# An antibody Fv against a PASTA domain protein, mutation by mutation

A tryptophan on a β-strand, set among acidic side chains and arginines, was the landmark of this site on a PASTA domain-containing protein from Streptosporangiaceae. All structures and binding outcomes described here were computed, not measured.

Target sequence: MGSALDRDNVHAFVCEVVEWVVDRIRHAERLPRRSRHVRLPDLTGLPVPEARLRAMEAGVTLTLVRTQPNPPPVPGMVIEQSPDPERRVRRDSAVTVWLRF

Starting Fv: VH: EVQLVESGPSLVKPSQTLSLTCSVTGDSITNHRWNWIRKFPGNKLEFMGYIFPDGIAIYKPSLKSRISITRDTSKNQYFLQLNSVTAEDTATYYCARPKGKDKSSRFILAYWGQGTSVTVSS VL: DIQMTQTTSSLSASLGDGITISCRASQDITDFLNWYQQKPDGTVKLLIYYADKLQSGVPSRFSGSGSGTDYSLTISNLEQEDIATYFCQQNMSLPLTFGGGTKLEIK

Modelled complex:
Amino acid sequence: MGSALDRDNVHAFVCEVVEWVVDRIRHAERLPRRSRHVRLPDLTGLPVPEARLRAMEAGVTLTLVRTQPNPPPVPGMVIEQSPDPERRVRRDSAVTVWLRF
Amino acid sequence: EVQLVESGPSLVKPSQTLSLTCSVTGDSITNHRWNWIRKFPGNKLEFMGYIFPDGIAIYKPSLKSRISITRDTSKNQYFLQLNSVTAEDTATYYCARPKGKDKSSRFILAYWGQGTSVTVSS
Amino acid sequence: DIQMTQTTSSLSASLGDGITISCRASQDITDFLNWYQQKPDGTVKLLIYYADKLQSGVPSRFSGSGSGTDYSLTISNLEQEDIATYFCQQNMSLPLTFGGGTKLEIK
């Protein structure tokens, strides 16, 4: 087992195995594949339109928080995200992003 | 080594603005996310918000309408302003710095000030 | 917001004893859990991060355990200097939230 397996690595490994098993069952039953949990994408550094696309593809929703009043007419950029990328959350969970303009 | 020291008035009247200063030595406030935390009577701790190296601040949503966190990089200080205070804002206020800057450490609060007690009373 | 609960508000123990302080989260926080010690003089010190990792300079008689929603701080071989209030804190998501604290007294 060694020191190469810490808690984050063990969680990632178990999640991967579970997702693989669910995939095999759905394929055998010929049903659409949907996981009840999804990995959060890294949205930091993206403008809002790209962040929304990434969130939609990942199966989560966004809550946008402005950090400045009366922002200019440009897309905000994501400077902070919660929960952090790679965390597993329930599908359709809200992910909060803070925007800098 | 890194030290954080809170300062400001110990008594503030209701409806006024609470203003506190965190003075930092041993590190530059242009590094890390610099936090304000408060502890109410009864030992309840509350995260209030933090300020980025570039001066952008992020706040707990329930406080957003009344809170401002700012900085003065030339003095190596950052500040808390809390508007329209009531007796419920009576607490000990702490400044804090995280263990590091990255996602593995930026919300682990490794360095704390000694705290400053603030009473909101007529 | 993620609620953090420490159901025991105070504990009393003798020097040399071991104790365990519990902390429960309102949802799975996947080991994003930190423990802090606040001494009677008000000083706050990080003890444990990521549920079970010991902060540099903290004695090995402190240890953390748990997963999911249930976490514990264990202090073995209690010493006089361990008189303090202990807080858990989640960093799974913002806002950061803390448990209500557990005050340790030595009888």

HC and LC mark the antibody's heavy and light chains, and residues without either label belong to the target. Numbering is sequential along each chain.

In the starting model, HC Arg33 formed a salt bridge with Glu80, HC Tyr50 hydrogen-bonded to it, and HC Arg106 paired with both Glu80 and Asp84. CDR-H2 laid hydrophobic side chains across Ile79, Glu80 and Trp98, while the LC met Ser82, Pro83, Arg87 and Trp98. Each round was built on and compared with the best design so far, called the reference.

## Round 1: LC A51W

LC A51W was predicted to be neutral. Neither alanine nor the much larger tryptophan kept a contact with the target from this CDR-L2 position. Elsewhere, HC Lys103 settled against Pro85 and HC Ile56 left Gln68, with no evident net effect. The mutation was not kept.

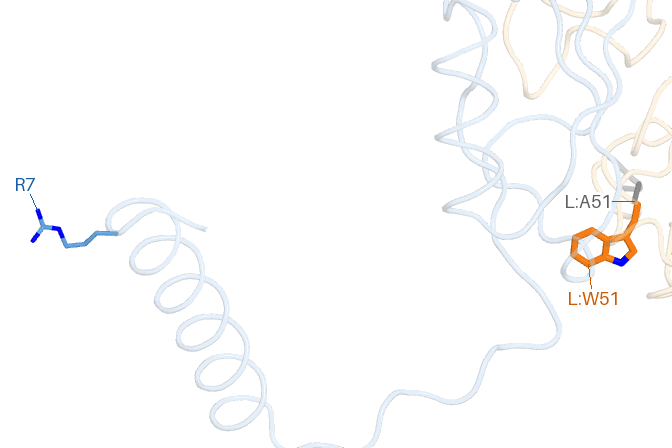
LC A51W near target Arg7, with the old side chain gray, the new one orange and the target's residues blue. The close-ups each come from a single predicted structure, whose polar contacts are dashed; the text goes by what most predictions agree on, which may be fewer bonds.

## Round 2: LC N91D

LC N91D scored about level with the reference. In CDR-L3, the asparagine had only grazed Arg87, whereas the aspartate made a backbone hydrogen bond to it. No salt bridge appeared, so the new charge may have gone unused. The starting design remained the reference.

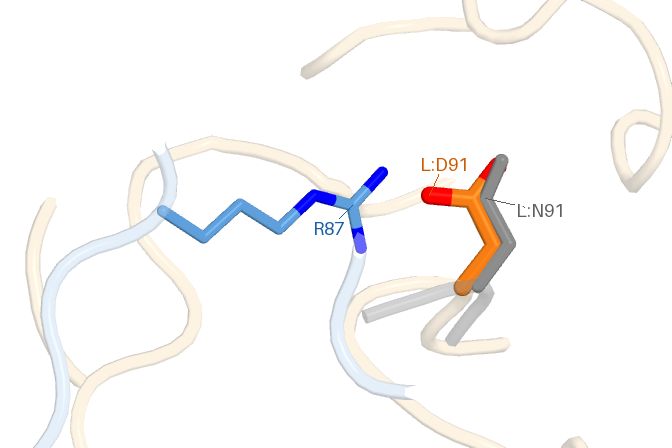
LC N91D beside target Arg87.

## Round 3: HC Y50P/R106H and LC S93N

HC Y50P/R106H with LC S93N produced a large predicted loss. HC Tyr50 had hydrogen-bonded to Glu80, HC Arg106 had paired with Glu80 and Asp84, and LC Ser93 had rested on Pro83. The variant could not be placed reliably on the target. Proline lacks the hydroxyl and histidine is mostly uncharged, so poorer pairing with the acids was plausible, though no single mutation could be blamed.

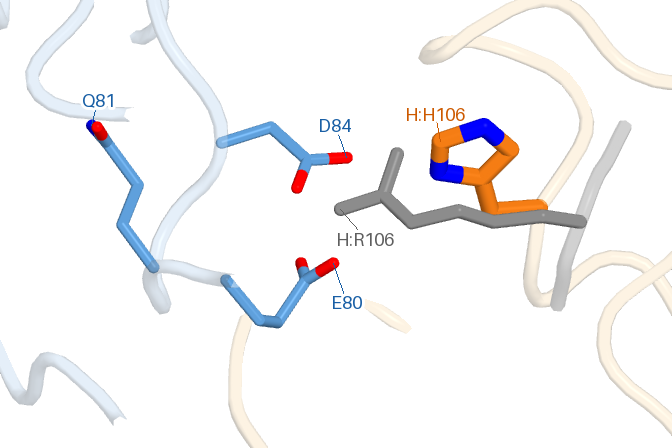
HC R106H with target Glu80, Gln81 and Asp84.

## Round 4: LC L94F

With LC L94F, predicted binding was weaker. This CDR-L3 leucine had lain against Ser82 and Trp98 and made a backbone hydrogen bond to Ser82. An aromatic partner for tryptophan can look attractive, but the modelled binding mode became uncertain. The rigid ring may have been too bulky for the space.

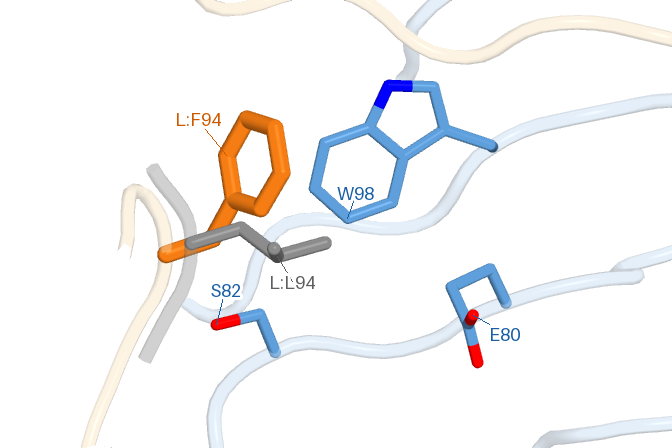
LC L94F with target Glu80, Ser82 and Trp98.

## Round 5: HC I58S

HC I58S scored far below the reference. From CDR-H2, the isoleucine had covered Glu80 and Trp98. No dependable complex emerged with serine, which is small and polar and probably could not supply the hydrophobic surface that suits an indole ring.

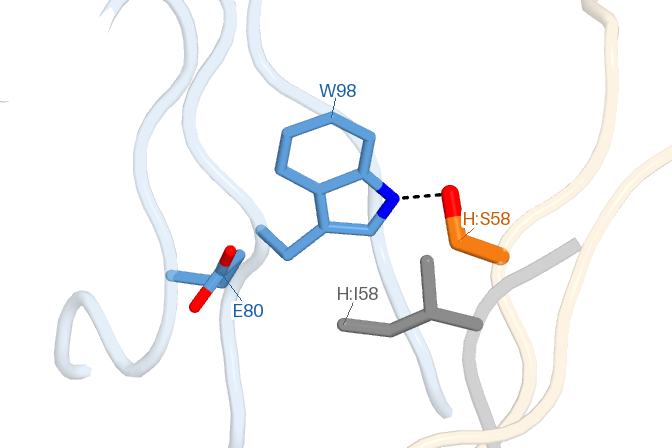
HC I58S beside target Glu80 and Trp98.

## Round 6: HC I58M

HC I58M underperformed in silico, though less severely than serine. Its placement was too uncertain to show whether the contacts with Glu80 and Trp98 survived. Methionine is hydrophobic but unbranched and flexible, which suggested that shape mattered here as well as hydrophobicity.

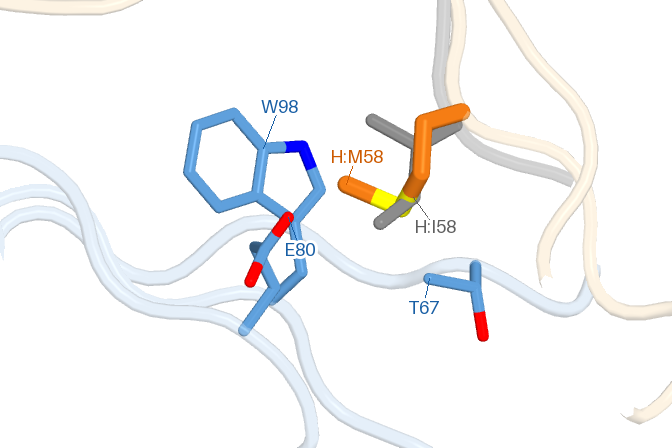
HC I58M with target Thr67, Glu80 and Trp98.

## Round 7: HC I56L/I58T and LC D52E

HC I56L/I58T with LC D52E was predicted to be strongly deleterious. HC Ile56 had nestled among Thr67, Gln68, Ile79 and Arg100, and HC Ile58 against Glu80 and Trp98, while LC Asp52 had no lasting contact. The new contacts could not be read with confidence. Disturbed CDR-H2 packing was a reasonable inference, since threonine adds polarity and leucine moves the branch point, but the effects were not separated.

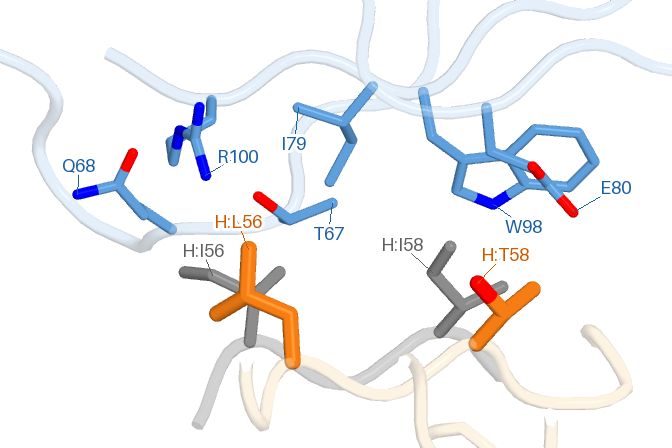
HC I56L/I58T with target Thr67, Gln68, Ile79, Glu80, Trp98 and Arg100.

## Round 8: HC D54Y and LC T30Y/Y50D

Predicted binding was much weaker with HC D54Y and LC T30Y/Y50D. HC Asp54 in CDR-H2 had formed a salt bridge with Arg100, whereas neither LC position had engaged the target steadily. Tyrosine cannot replace that charge, which may explain the loss. With no reliable structure and several simultaneous changes, the cause remained open.

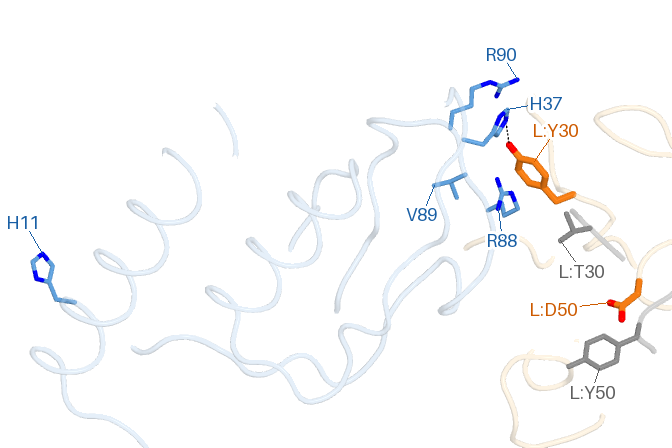
LC T30Y/Y50D with target His11, His37, Arg88, Val89 and Arg90.

## Round 9: LC D31T

LC D31T left predicted binding essentially unchanged. Neither side chain held on to the target from this CDR-L1 position, so removing the charge apparently cost little. HC Lys103 picked up a contact with Pro85, but the starting design was still the reference.

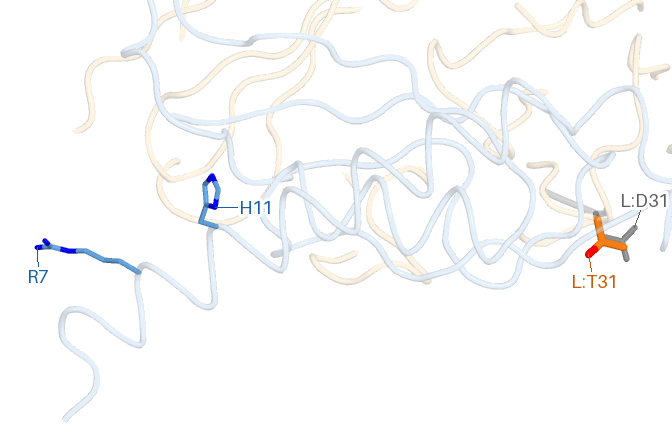
LC D31T near target Arg7 and His11.

## Round 10: LC T30Y/F32Y/M92Q

LC T30Y/F32Y/M92Q gave a predicted gain and became the reference. Where threonine had made no stable contact, LC Tyr30 hydrogen-bonded to His37 and lay against His37, Arg88 and Val89. Also in CDR-L1, LC Tyr32 kept phenylalanine's packing against Arg87 and added a hydrogen bond. In CDR-L3, LC Gln92 exchanged methionine's contacts with Arg87 for packing against Pro83 and a hydrogen bond to the Arg88 backbone.

Elsewhere, HC Lys103 gained a backbone hydrogen bond to Arg87, while HC Ile56 lost Gln68 and HC Ile58 lost Glu80. Side chains able both to pack and to hydrogen-bond seemed to suit this polar surface. The credit belonged to the set, as none was tested alone and LC T30Y had also been part of the losing combination in round 8.

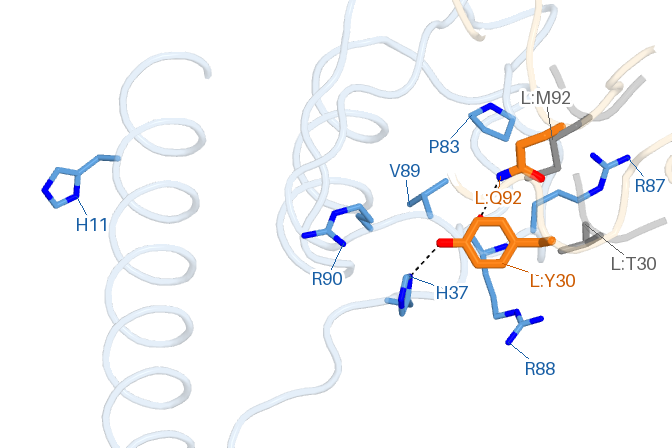
LC T30Y/M92Q with target His37, Pro83, Arg87, Arg88 and Val89.

## Round 11: HC I58L

HC I58L scored below the new reference. Isoleucine had touched Trp98, and leucine touched both Trp98 and Glu80, so the contacts did not explain the loss. Together with the serine and methionine results, it suggested a preference for isoleucine's hydrophobic, β-branched shape.

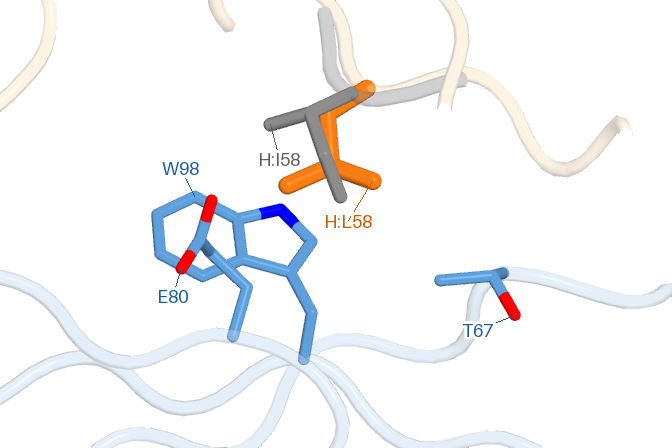
HC I58L with target Thr67, Glu80 and Trp98.

## Round 12: HC F52Y/R106K and LC L94K

HC F52Y/R106K with LC L94K underperformed by a wide margin in silico. In the reference, HC Phe52 leaned on Glu80, HC Arg106 paired with Asp84, and LC Leu94 met Ser82 and Trp98. The variant had no trustworthy docked arrangement. Placing a charge in leucine's packing site was the most drastic chemical change, but the conservative HC substitutions could also have contributed.

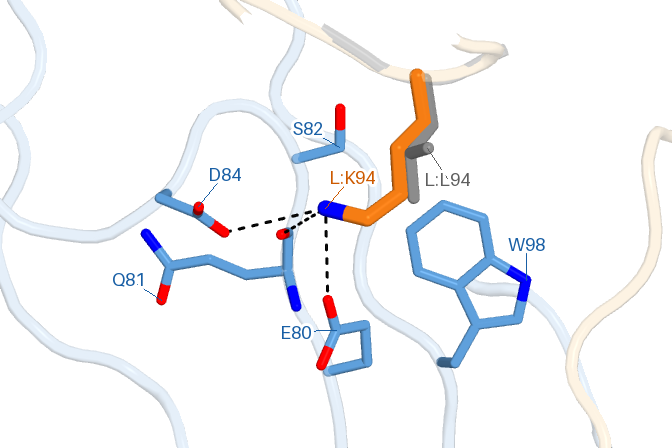
LC L94K with target Glu80, Gln81, Ser82, Asp84 and Trp98.

## Round 13: LC S93M

LC S93M brought neither a predicted gain nor a loss and was not carried forward. Serine and methionine both rested on Pro83 from CDR-L3, and the longer side chain found no additional partner.

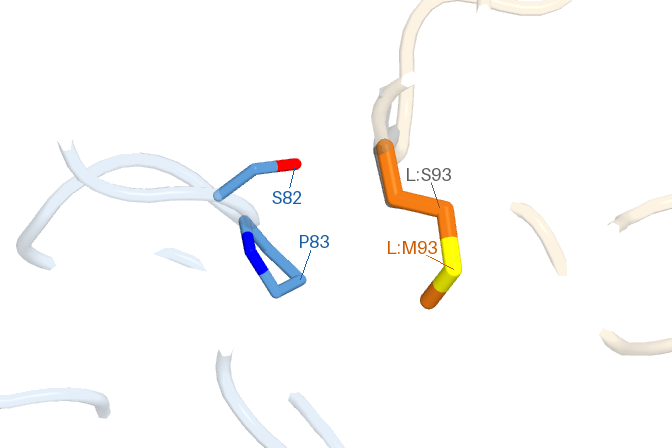
LC S93M beside target Ser82 and Pro83.

## Round 14: LC L94I

LC L94I outperformed the reference in silico and was kept. Isoleucine preserved leucine's backbone hydrogen bond to Ser82 and its packing against Ser82 and Trp98, so the contacts alone offered no explanation. Branching closer to the backbone may have improved the fit without the bulk of phenylalanine.

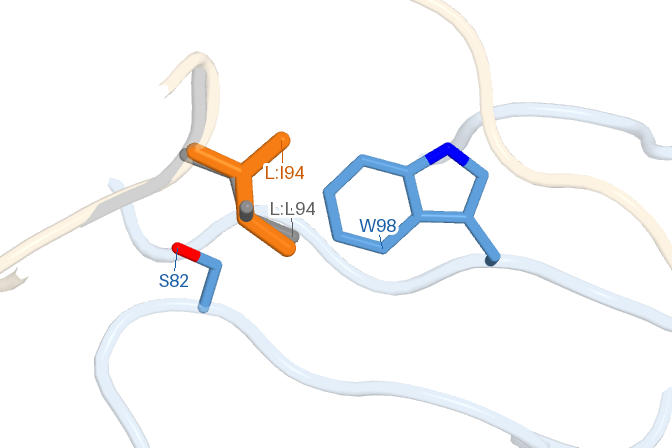
LC L94I beside target Ser82 and Trp98.

## Round 15: LC N91D

LC N91D was predicted to be beneficial and joined the reference. By now the asparagine already made a backbone hydrogen bond to Arg87. Aspartate retained it and added a salt bridge to the same arginine. This mutation had been neutral in round 2, where no salt bridge formed, so the intervening LC changes may have positioned the charges to meet. A mutation's value can depend on its neighbours.

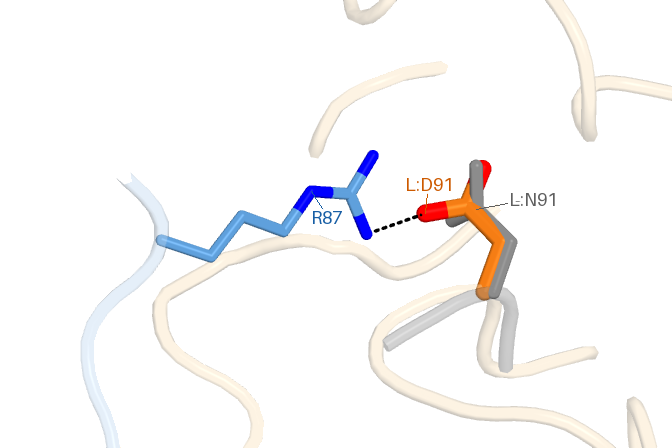
LC N91D with target Arg87.

## Round 16: HC R106G

HC R106G caused a large predicted loss. The CDR-H3 arginine had formed a salt bridge with Asp84, and glycine made no persistent contact. Unlike rounds 3 and 12, this round isolated the position. The missing charge pair was the likely cause, although glycine may also have loosened the loop.

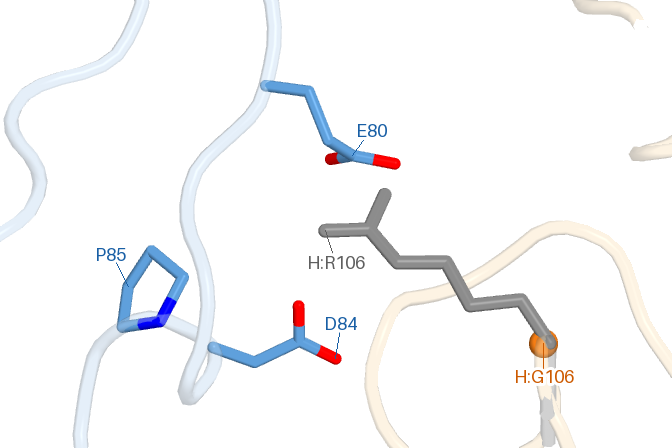
HC R106G with target Glu80, Asp84 and Pro85.

## Round 17: HC Y50S/F52Y and LC Q92L

HC Y50S/F52Y with LC Q92L scored far below the reference. HC Tyr50 and HC Phe52 had engaged Glu80, while LC Gln92 had contacted Pro83 and the Arg88 backbone. The variant's position on the target was unresolved. Serine probably could not match tyrosine's reach, and leucine's side chain cannot hydrogen-bond, but each mutation's share was unknown.

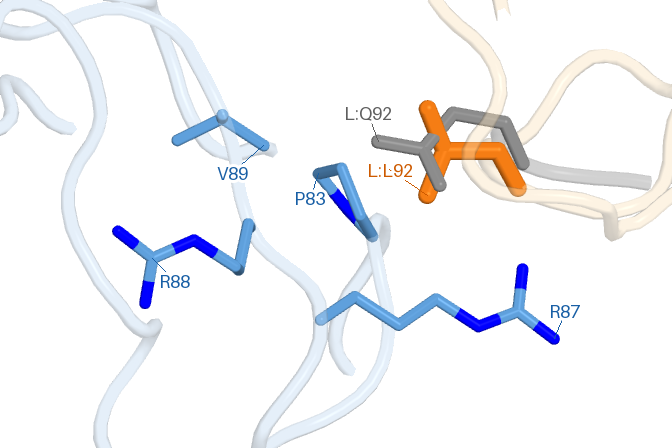
LC Q92L with target Pro83, Arg87, Arg88 and Val89.

## The resulting design

The best design was the reference established in round 15. It carried LC T30Y/F32Y/N91D/M92Q/L94I with an unchanged HC. Its predicted binding was much stronger than that of the starting Fv, and its interface was modelled with confidence.

Final Fv: VH: EVQLVESGPSLVKPSQTLSLTCSVTGDSITNHRWNWIRKFPGNKLEFMGYIFPDGIAIYKPSLKSRISITRDTSKNQYFLQLNSVTAEDTATYYCARPKGKDKSSRFILAYWGQGTSVTVSS VL: DIQMTQTTSSLSASLGDGITISCRASQDIYDYLNWYQQKPDGTVKLLIYYADKLQSGVPSRFSGSGSGTDYSLTISNLEQEDIATYFCQQDQSIPLTFGGGTKLEIK

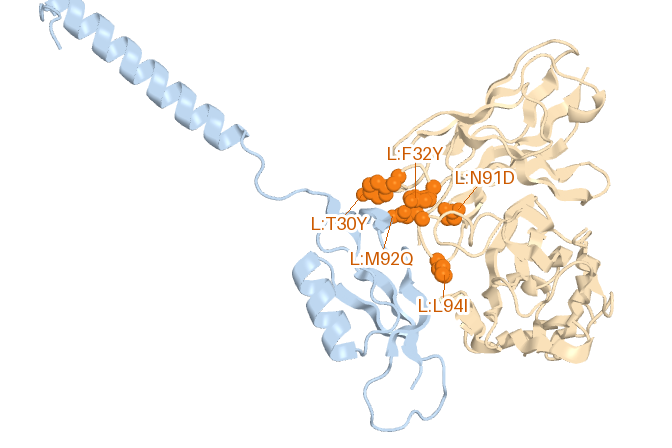
The whole final complex, with the target pale blue, the binder pale orange and the side chains that differ from the start as orange spheres.

## What this target wants from a binder

The predictions favored complementary charges across the site: HC Arg33 at Glu80, HC Arg106 at Asp84, HC Asp54 at Arg100 and, in the right surroundings, LC Asp91 at Arg87. HC Tyr50 and HC Phe52 supplied a hydroxyl and an aromatic surface for Glu80. Of these positions, only HC 106 and LC 91 were tested alone.

Against Trp98, the predictions favored compact, branched hydrophobic side chains, with isoleucine the best of those tried at both HC 58 and LC 94. Around His37, Pro83 and Arg87 to Val89, they favored the combination of LC Tyr30, LC Tyr32 and LC Gln92, which mixed packing with hydrogen bonding, although LC Tyr32 kept only its packing in the final model.

The changes to avoid, on this computed evidence, were removing HC Arg106, making HC 58 smaller, polar or differently shaped, and putting a bulky ring at LC 94. Every combination that altered the CDR-H2 contact residues also fared poorly, whereas the substitutions tried singly at LC 31, LC 51 and LC 93 made little predicted difference.